Student: The target is a COMM domain-containing protein, with this sequence: MIKLLEKIAPAHCPKLLHRVVDGVCGRSYPRRMEYGESWSLNEWEDLMSSLSQLFRVAVGRKCTDQEVQELLGDLDAACTQAVLQCVHARWEEVRQALVNRTSAISSTQLQDFNWQLKLALSSDKLSSLNTPLLNLSLDVRENGVQRAVNIEMNKEELQTLINTLDAANKVVLQLK

The binder is a nanobody, numbered sequentially along its chain, and starts as: EVQLVESGGGLVQAGGSLRLSCVASGIIVRTSSLAWYRQPPGNERDWVATISKRGDNYADSVKGRFTVSRDNAKNTLYLQMNSLEPEDTATYYCWDTRNQIWGQGTLVTVSS

Co-folded model of the target and the binder:
């Protein structure tokens, strides 16, 4: 409930609102302890959820100032102005967070993969001589970040993977 | 690869001025949405200012004292900091909104 924002002095609203935007953008939300006992835990959670939703709606629907004021209802004028200023100042970050959230909903995405076959040779391991190993390198996009996942496997592990993927593919093809 | 390199930090007296630079590669500063953040000692990063196609925006605590700008020929973002106060002491980071990449940071210490 956005009205809960009125429980702190208006001078503290801008910092709180900018920290809520940090949370919307995937960084840390403000901590209730920083505001003493202004809100109960339930009030705090309601306030954080309501403010986060406000920022997402205001930017996602490209709301005008009047439309944002309508979403805020009868919120105090000083708090309303702080919200409007925060929406304007942080617009591009929130917009990018909404774009990234859409990509995250489409899941962690495999972008590409590479593999390299290696022959494991060791004079210290007679039973391991000439054992083939596969290095599989997956290029993954997760939450807008590219990273590599490297997996080493033997022939038996590779066959298990291939069989599992083949079974999954047959299920996918039946969903046509 | 996108890379952001900050410089220009240092020790400065209260009331003084300092200009930070962020040299970019892999992006075009002229058309990018770029921001400055700062991390005071022992605290989280706080938004300071943004420059984008929507204009310049500043946190209330720095409004009127700090100015963002860019030099398109040098592909560089600047933060001009005037009337510095001890509470401006922090590591300052350049941020690219689209690629979500941080620079390494540059330390600013404002002595009283």
């Amino acid at each position: 409930m956005i009205k809960l924002l009125e429980k702190i002095a208006p001078a503290h609203c801008p910092k709180l609102l900018h920290r809520v935007v940090d949370g919307v953008c995937g960084r840390s939300y403000p901590r209730r302890m920083e505001y003493g006992e202004s809100w109960s835990l339930n009030e705090w959670e309601d306030l954080m959820s309501s403010l986060s939703q406000l920022f997402r709606v205001a930017v996602g629907r490209k709301c005008t100032d009047q439309e944002v004021q309508e979403l805020l209802g009868d919120l105090d004028a000083a708090c309303t102005q702080a919200v409007l200023q925060c929406v304007h100042a942080r617009w591009e970050e929130v917009r990018q967070a909404l774009v990234n959230r859409t990509s995250a909903i489409s899941s962690t995405q495999l972008q590409d993969f590479n593999w390299q076959l290696k022959l494991a040779l060791s004079s210290d391991k007679l039973s391991s001589l000439n054992t083939p190993l596969l290095n599989l390198s997956l290029d993954v996009r997760e939450n807008g970040v590219q990273r590599a996942v490297n997996i080493e496997m033997n022939k038996e592990e590779l066959q298990t993977l291939i069989n599992t993927l083949d079974a999954a593919n047959k299920v996918v093809l039946q969903l046509k | 690869e996108v890379q952001l390199v900050e410089s220009g930090g240092g020790l400065v007296q209260a009331g003084g001025s300092l200009r930070l630079s962020c040299v970019a590669s892999g992006i075009i500063v002229r058309t990018s949405s770029l921001a400055w953040y700062r991390q005071p000692p022992g605290n989280e990063r706080d938004w300071v200012a943004t420059i984008s196609k929507r204009g310049d925006n500043y946190a209330d605590s720095v409004k009127g004292r700090f100015t963002v700008s860019r030099d398109n020929a040098k592909n560089t973002l600047y933060l001009q900091m005037n009337s510095l106060e001890p509470e401006d002491t922090a590591t300052y980071y350049c941020w690219d909104t689209r690629n979500q990449i941080w620079g390494q940071g540059t330390l600013v210490t404002v002595s009283s």

How does it sit?

Tutor: Mostly against the target's helices. In the binder's framework, Tyr37 hydrogen-bonds to target Arg27, Arg90 and Glu93, Trp47 rests on His18, Ala89 and Arg90, and Glu44 meets Arg19. From the binder's loops, Ser33 touches target Glu92, Arg54 lies against Trp91 and Glu92, Asn57 against Ala89, and Thr97 against Glu93 and Gln96. All structures and outcomes here are computed, not measured.

Student: The first variant is Ser52Ile, in CDR2, where the serine grazes target Glu92. How would you characterise its predicted effect on binding?

Tutor: Very unfavourable. The model no longer places the binder with confidence. A branched, greasy side chain may fit poorly so near a carboxylate.

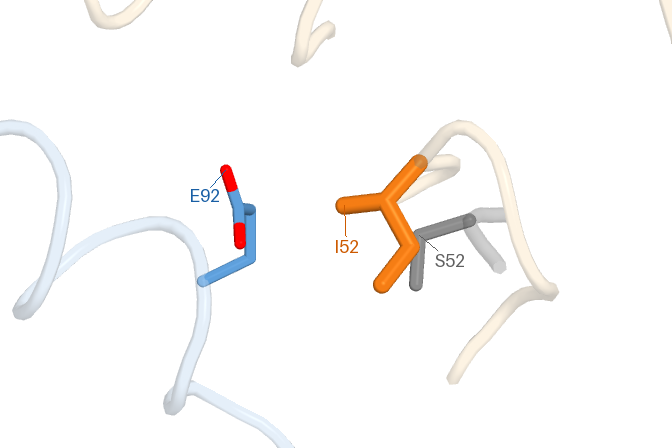
Ser52Ile beside target Glu92, with the old side chain gray, the new one orange and target residues blue. In every panel, a dashed line is a polar contact in that particular model; a bond that most other predictions lack is treated as absent in the text.

Student: Next is Arg54Trp+Asn57Ile, replacing the CDR2 residues that touch target Trp91, Glu92 and Ala89. Does that make a better binder?

Tutor: No, a far worse one is predicted, with no reliable pose. Trading polar side chains for hydrophobic ones may not suit this partly charged patch, but the blame can't be assigned to either mutation.

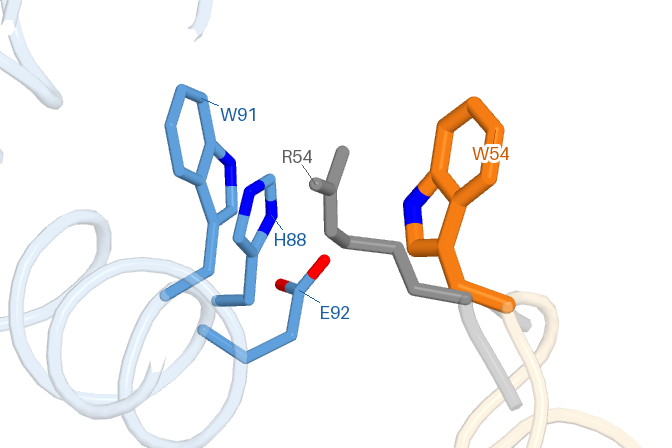
Arg54Trp, laid onto the earlier pose, near target His88, Trp91 and Glu92.

Student: Arg98 in CDR3 only brushes target Gln96. Does Arg98Trp cost us anything?

Tutor: Yes, binding is predicted to fall. The pose shifts, with the tryptophan against target Gln96, Gln109 and Arg141. Binder Ile28, through its backbone, and Ser32 hydrogen-bond to target Gln146, while binder Thr31 meets Asp139. The bulky ring may favor a different seating that is poorer overall despite its new contacts.

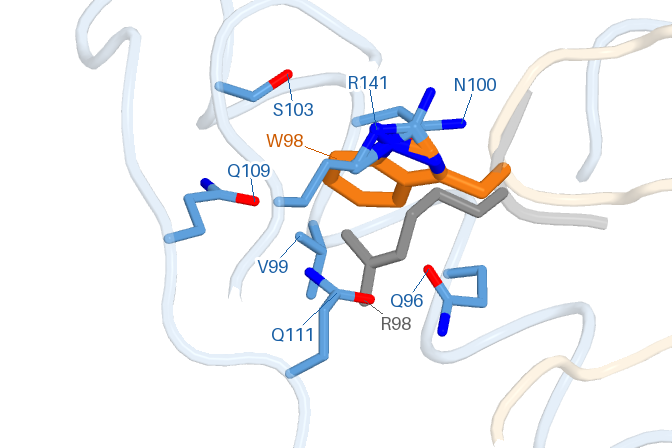
Arg98Trp, with the old binder laid onto the new pose, near target Gln96, Gln109 and Arg141.

Student: Thr97 in CDR3 sits against target Glu93 and Gln96. What is the expected outcome of Thr97Ala?

Tutor: Probably much diminished binding, and no dependable pose emerges. Alanine presumably leaves too little side chain to fill the space against that helix.

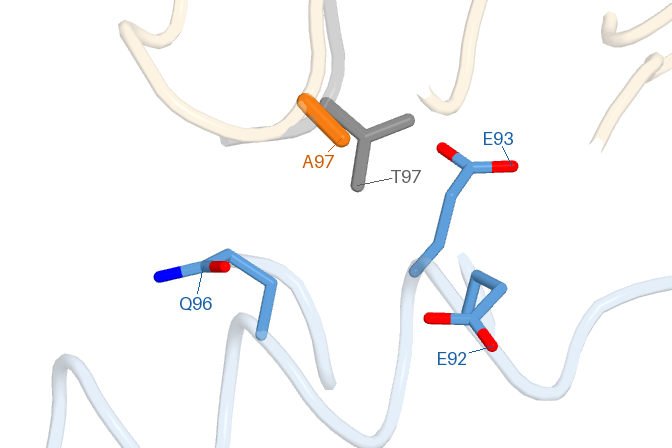
Thr97Ala, laid onto the earlier pose, near target Glu92, Glu93 and Gln96.

Student: And with Thr97Phe, at that same contact with target Glu93 and Gln96, is predicted binding lower or higher?

Tutor: Much lower, again without a trustworthy pose. The ring is probably too large. Taken with alanine, this suggests a site with a narrow tolerance for size.

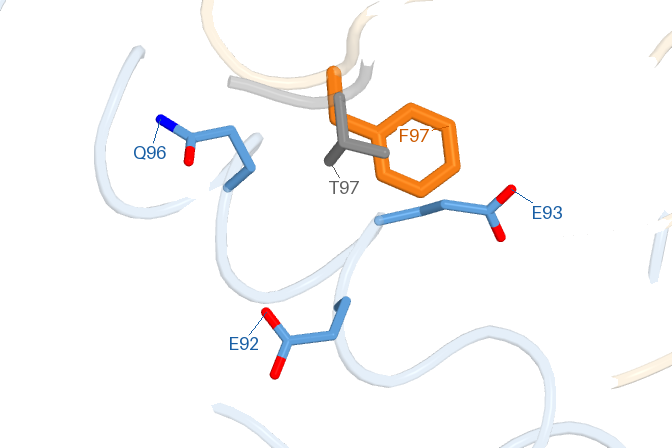
Thr97Phe beside target Glu92, Glu93 and Gln96.

Student: Consider Arg30Ser+Arg54Tyr. Arg30 in CDR1 has no steady partner, while Arg54 lies on target Trp91 and Glu92. What is the predicted effect?

Tutor: Binding suffers badly, and the binder's placement becomes uncertain. Losing two positive charges may matter near the target's glutamates, though this variant can't separate the mutations.

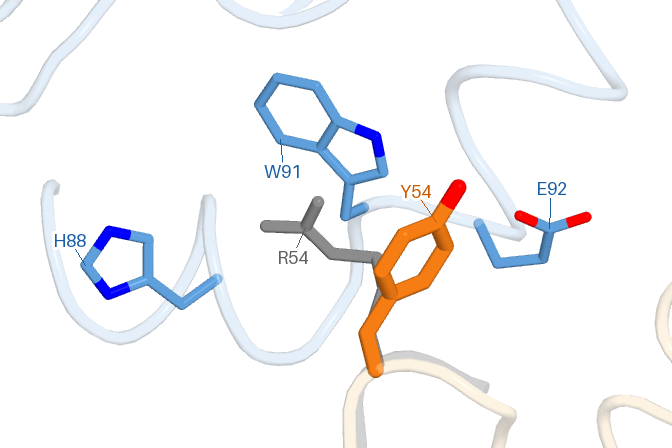
Arg54Tyr near target His88, Trp91 and Glu92.

Student: Does Arg54Ser alone, at that contact with target Trp91 and Glu92, make a better binder?

Tutor: No, the prediction is a worse one, with no settled pose. Arginine can lay its long chain along a tryptophan and offer positive charge to a glutamate. Serine does neither, which may explain the loss.

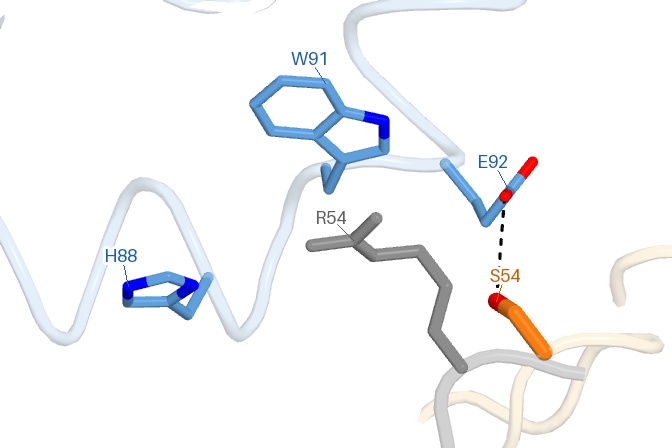
Arg54Ser near target His88, Trp91 and Glu92.

Student: The binder's Gln100, in CDR3, lightly touches the target's Asn100. Does Gln100Leu cost anything?

Tutor: Yes, a great deal of predicted binding, and the pose is left in doubt. Leucine cannot hydrogen-bond as an amide does, but such a faint contact hardly explains so large a drop.

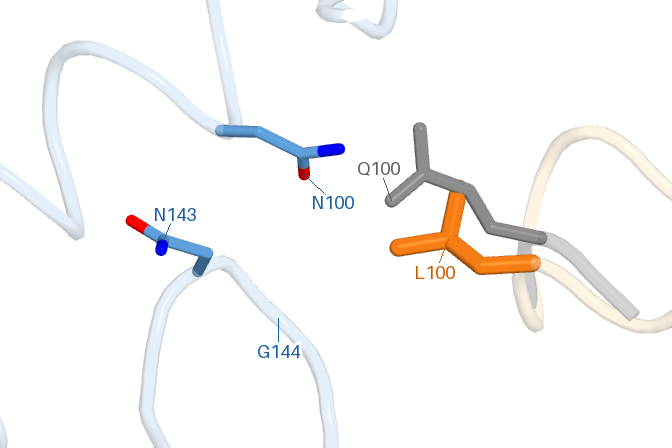
Gln100Leu, laid onto the earlier pose, near target Asn100, Asn143 and Gly144.

Student: Now Lys53Asp+Tyr58Val, both in CDR2. Lys53 just reaches target Glu92, and Tyr58 has no steady target contact. What should we expect?

Tutor: Probably improved binding, so this variant becomes the baseline. Val58 makes no steady contact either, and Asp53 puts a negative charge near target Glu92, which would normally repel. The contacts don't explain the gain, and neither mutation can be credited alone.

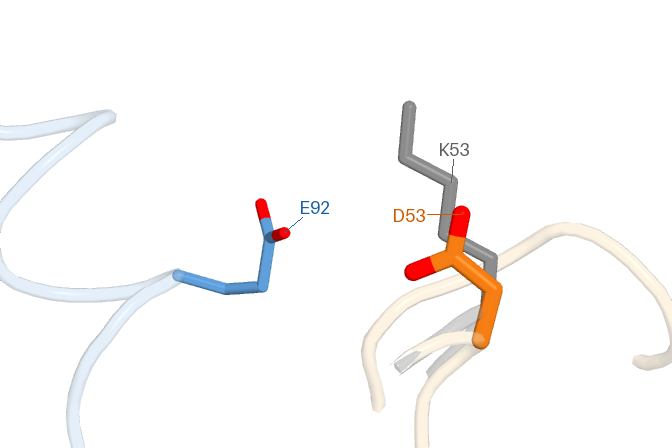
Lys53Asp beside target Glu92.

Student: On that baseline, Thr97 still lies against target Glu93 and Gln96. Is predicted binding lower or higher after Thr97Val?

Tutor: Higher, and the mutation is carried forward. Valine keeps both contacts and adds target Glu92. Elsewhere, binder Glu44 gains a salt bridge with target Arg19, while binder Gln100 loses a hydrogen bond it had with target Asn100. Unlike alanine or phenylalanine, valine preserves threonine's size and branching. Its methyl, replacing the hydroxyl, probably sits better against the carbon stems of the glutamates.

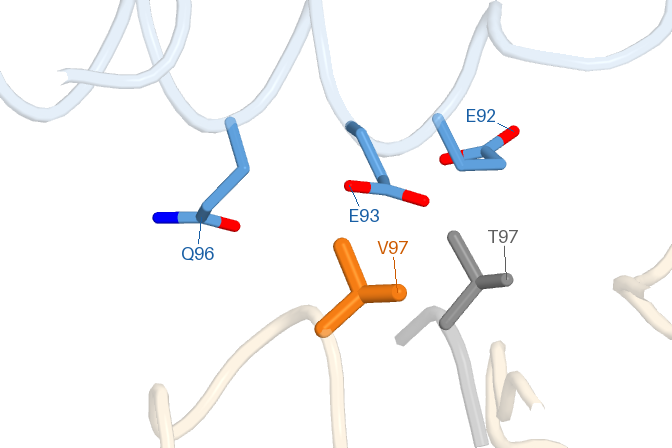
Thr97Val beside target Glu92, Glu93 and Gln96.

Student: In this baseline Arg54 rests on target Trp91. How would you characterise Arg54Tyr by itself?

Tutor: Unfavourable: modelled binding declines. The tyrosine touches target Trp91 and Glu92, but binder Asp60 loses a contact with target Pro14. A ring can supply packing, so what is missing may be arginine's charge or flexibility.

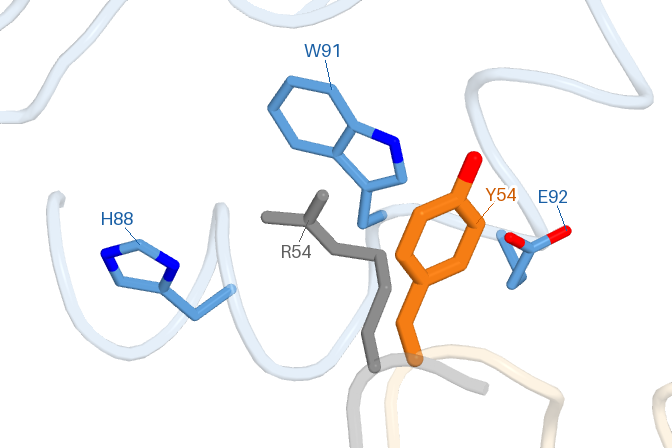
Arg54Tyr near target His88, Trp91 and Glu92.

Student: Binder Gln100 now skims target Gln96 and Asn100. Does Gln100Gly make a better binder?

Tutor: No, a much worse one in the prediction, with no convincing pose. Since leucine also fares badly, glutamine may help shape CDR3 or provide a useful polar edge. Its slight contacts leave the reason open.

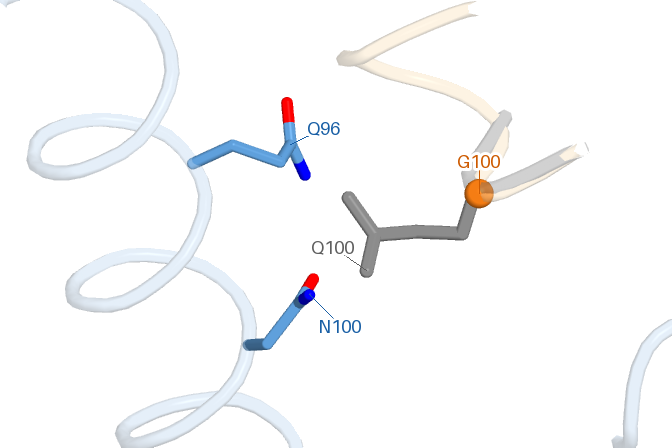
Gln100Gly, laid onto the earlier pose, near target Gln96 and Asn100.

Student: Does Arg54Leu, changing the residue on target Trp91, cost any binding?

Tutor: Yes, the computed loss is large, and the binder finds no clear placement. Hydrophobic bulk seems insufficient. Serine, tyrosine and leucine all fall short as single mutations, which points to arginine's combination of reach and positive charge.

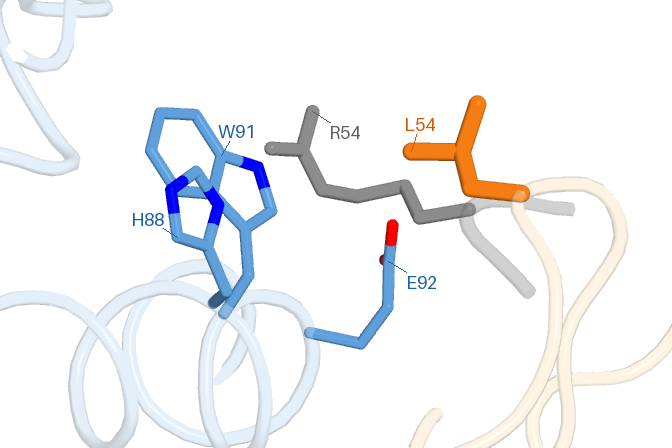
Arg54Leu, laid onto the earlier pose, near target His88, Trp91 and Glu92.

Student: Asn57 in CDR2 touches target Ala89. What is the expected outcome of Asn57His?

Tutor: Probably improved binding, and it joins the baseline. Histidine keeps target Ala89 and also reaches His88, although the salt bridge between binder Glu44 and target Arg19 disappears. The flat ring plausibly covers more of the helix while remaining polar.

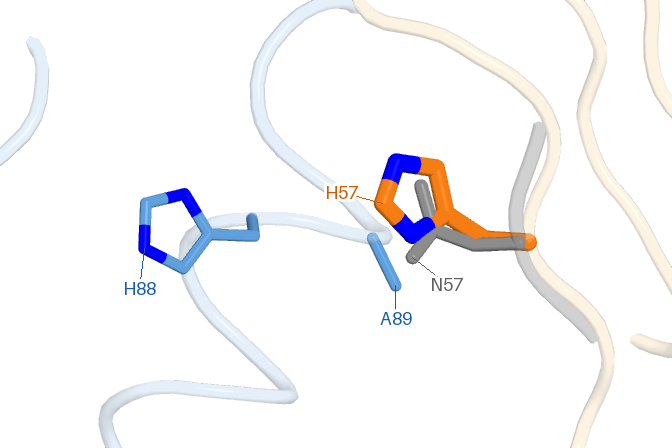
Asn57His beside target His88 and Ala89.

Student: Ser52 still has only a glancing contact with target Glu92. Is predicted binding lower or higher after Ser52Asn?

Tutor: Lower. That is despite hydrogen bonds from the asparagine to the backbone of target His88 and Ala89, and a new contact between binder Arg54 and His88. Those gains don't account for a decline. With isoleucine also unfavourable, the position may simply need a small residue.

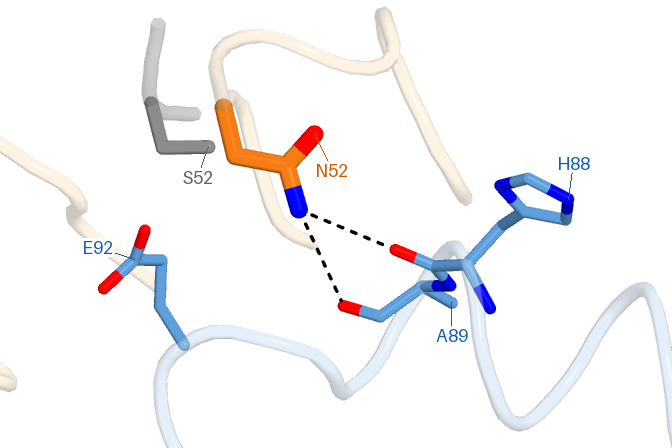
Ser52Asn near target His88, Ala89 and Glu92.

Student: Ser33 in CDR1 lies against target Glu92. What is the predicted effect of Ser33His?

Tutor: Unfavourable, so the baseline keeps serine. Histidine touches the same glutamate and finds no new partner. Its extra bulk may crowd the site, though the contacts don't show that.

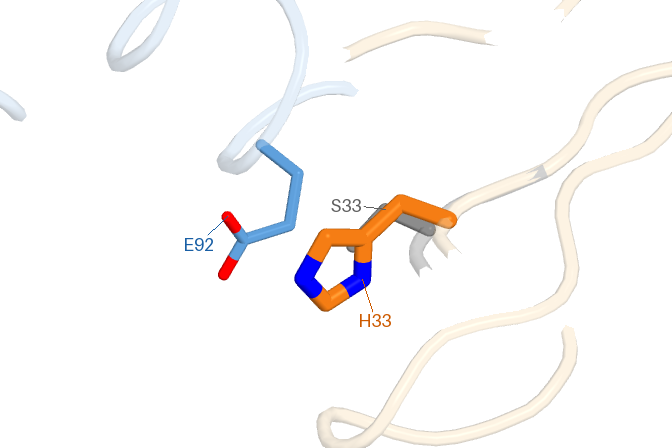
Ser33His beside target Glu92.

Student: Which design comes out best overall?

Tutor: The one carrying Lys53Asp+Asn57His+Tyr58Val+Thr97Val. It is predicted to bind far better than the start, with a confidently modelled interface. Its sequence is: EVQLVESGGGLVQAGGSLRLSCVASGIIVRTSSLAWYRQPPGNERDWVATISDRGDHVADSVKGRFTVSRDNAKNTLYLQMNSLEPEDTATYYCWDVRNQIWGQGTLVTVSS

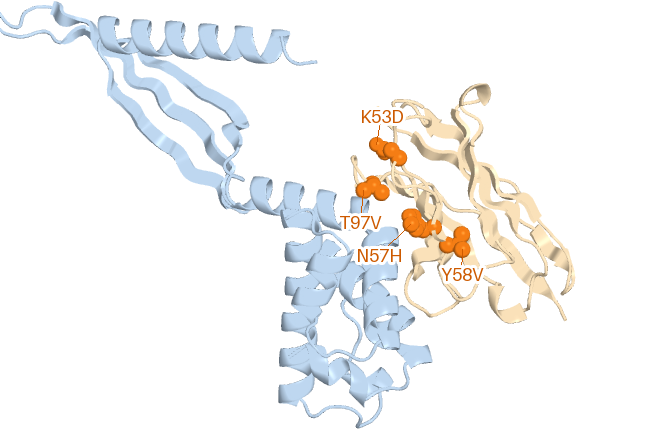
The whole final complex, with the target pale blue, the binder pale orange and side chains that differ from the start as orange spheres.

Student: So what does this target want from a binder?

Tutor: The predictions favor close coverage of the target helix from His88 to Gln96. The binder's framework provides the base: Tyr37 hydrogen-bonds to target Arg27, Arg90 and Glu93, and Trp47 lies on His18, Ala89 and Arg90. Binder Asp46 forms a salt bridge with target Lys15, and binder Asp60 touches Pro14. None of these is mutated here, so their importance is inferred from contacts.

In the binder's loops, the predictions favor a compact, branched valine at 97 against target Glu92, Glu93 and Gln96, a long, positive arginine at 54 against Trp91 and Glu92, and a polar histidine ring at 57 against His88 and Ala89. They prefer small serines at binder positions 33 and 52, along with the original Arg98 and Gln100. Asp53 and Val58 are supported only as a pair.

They argue against making position 97 much smaller or larger, enlarging the serines, or giving up Arg54. They also warn against assuming that a lightly touching residue is free to change, or that added contacts mean a better design.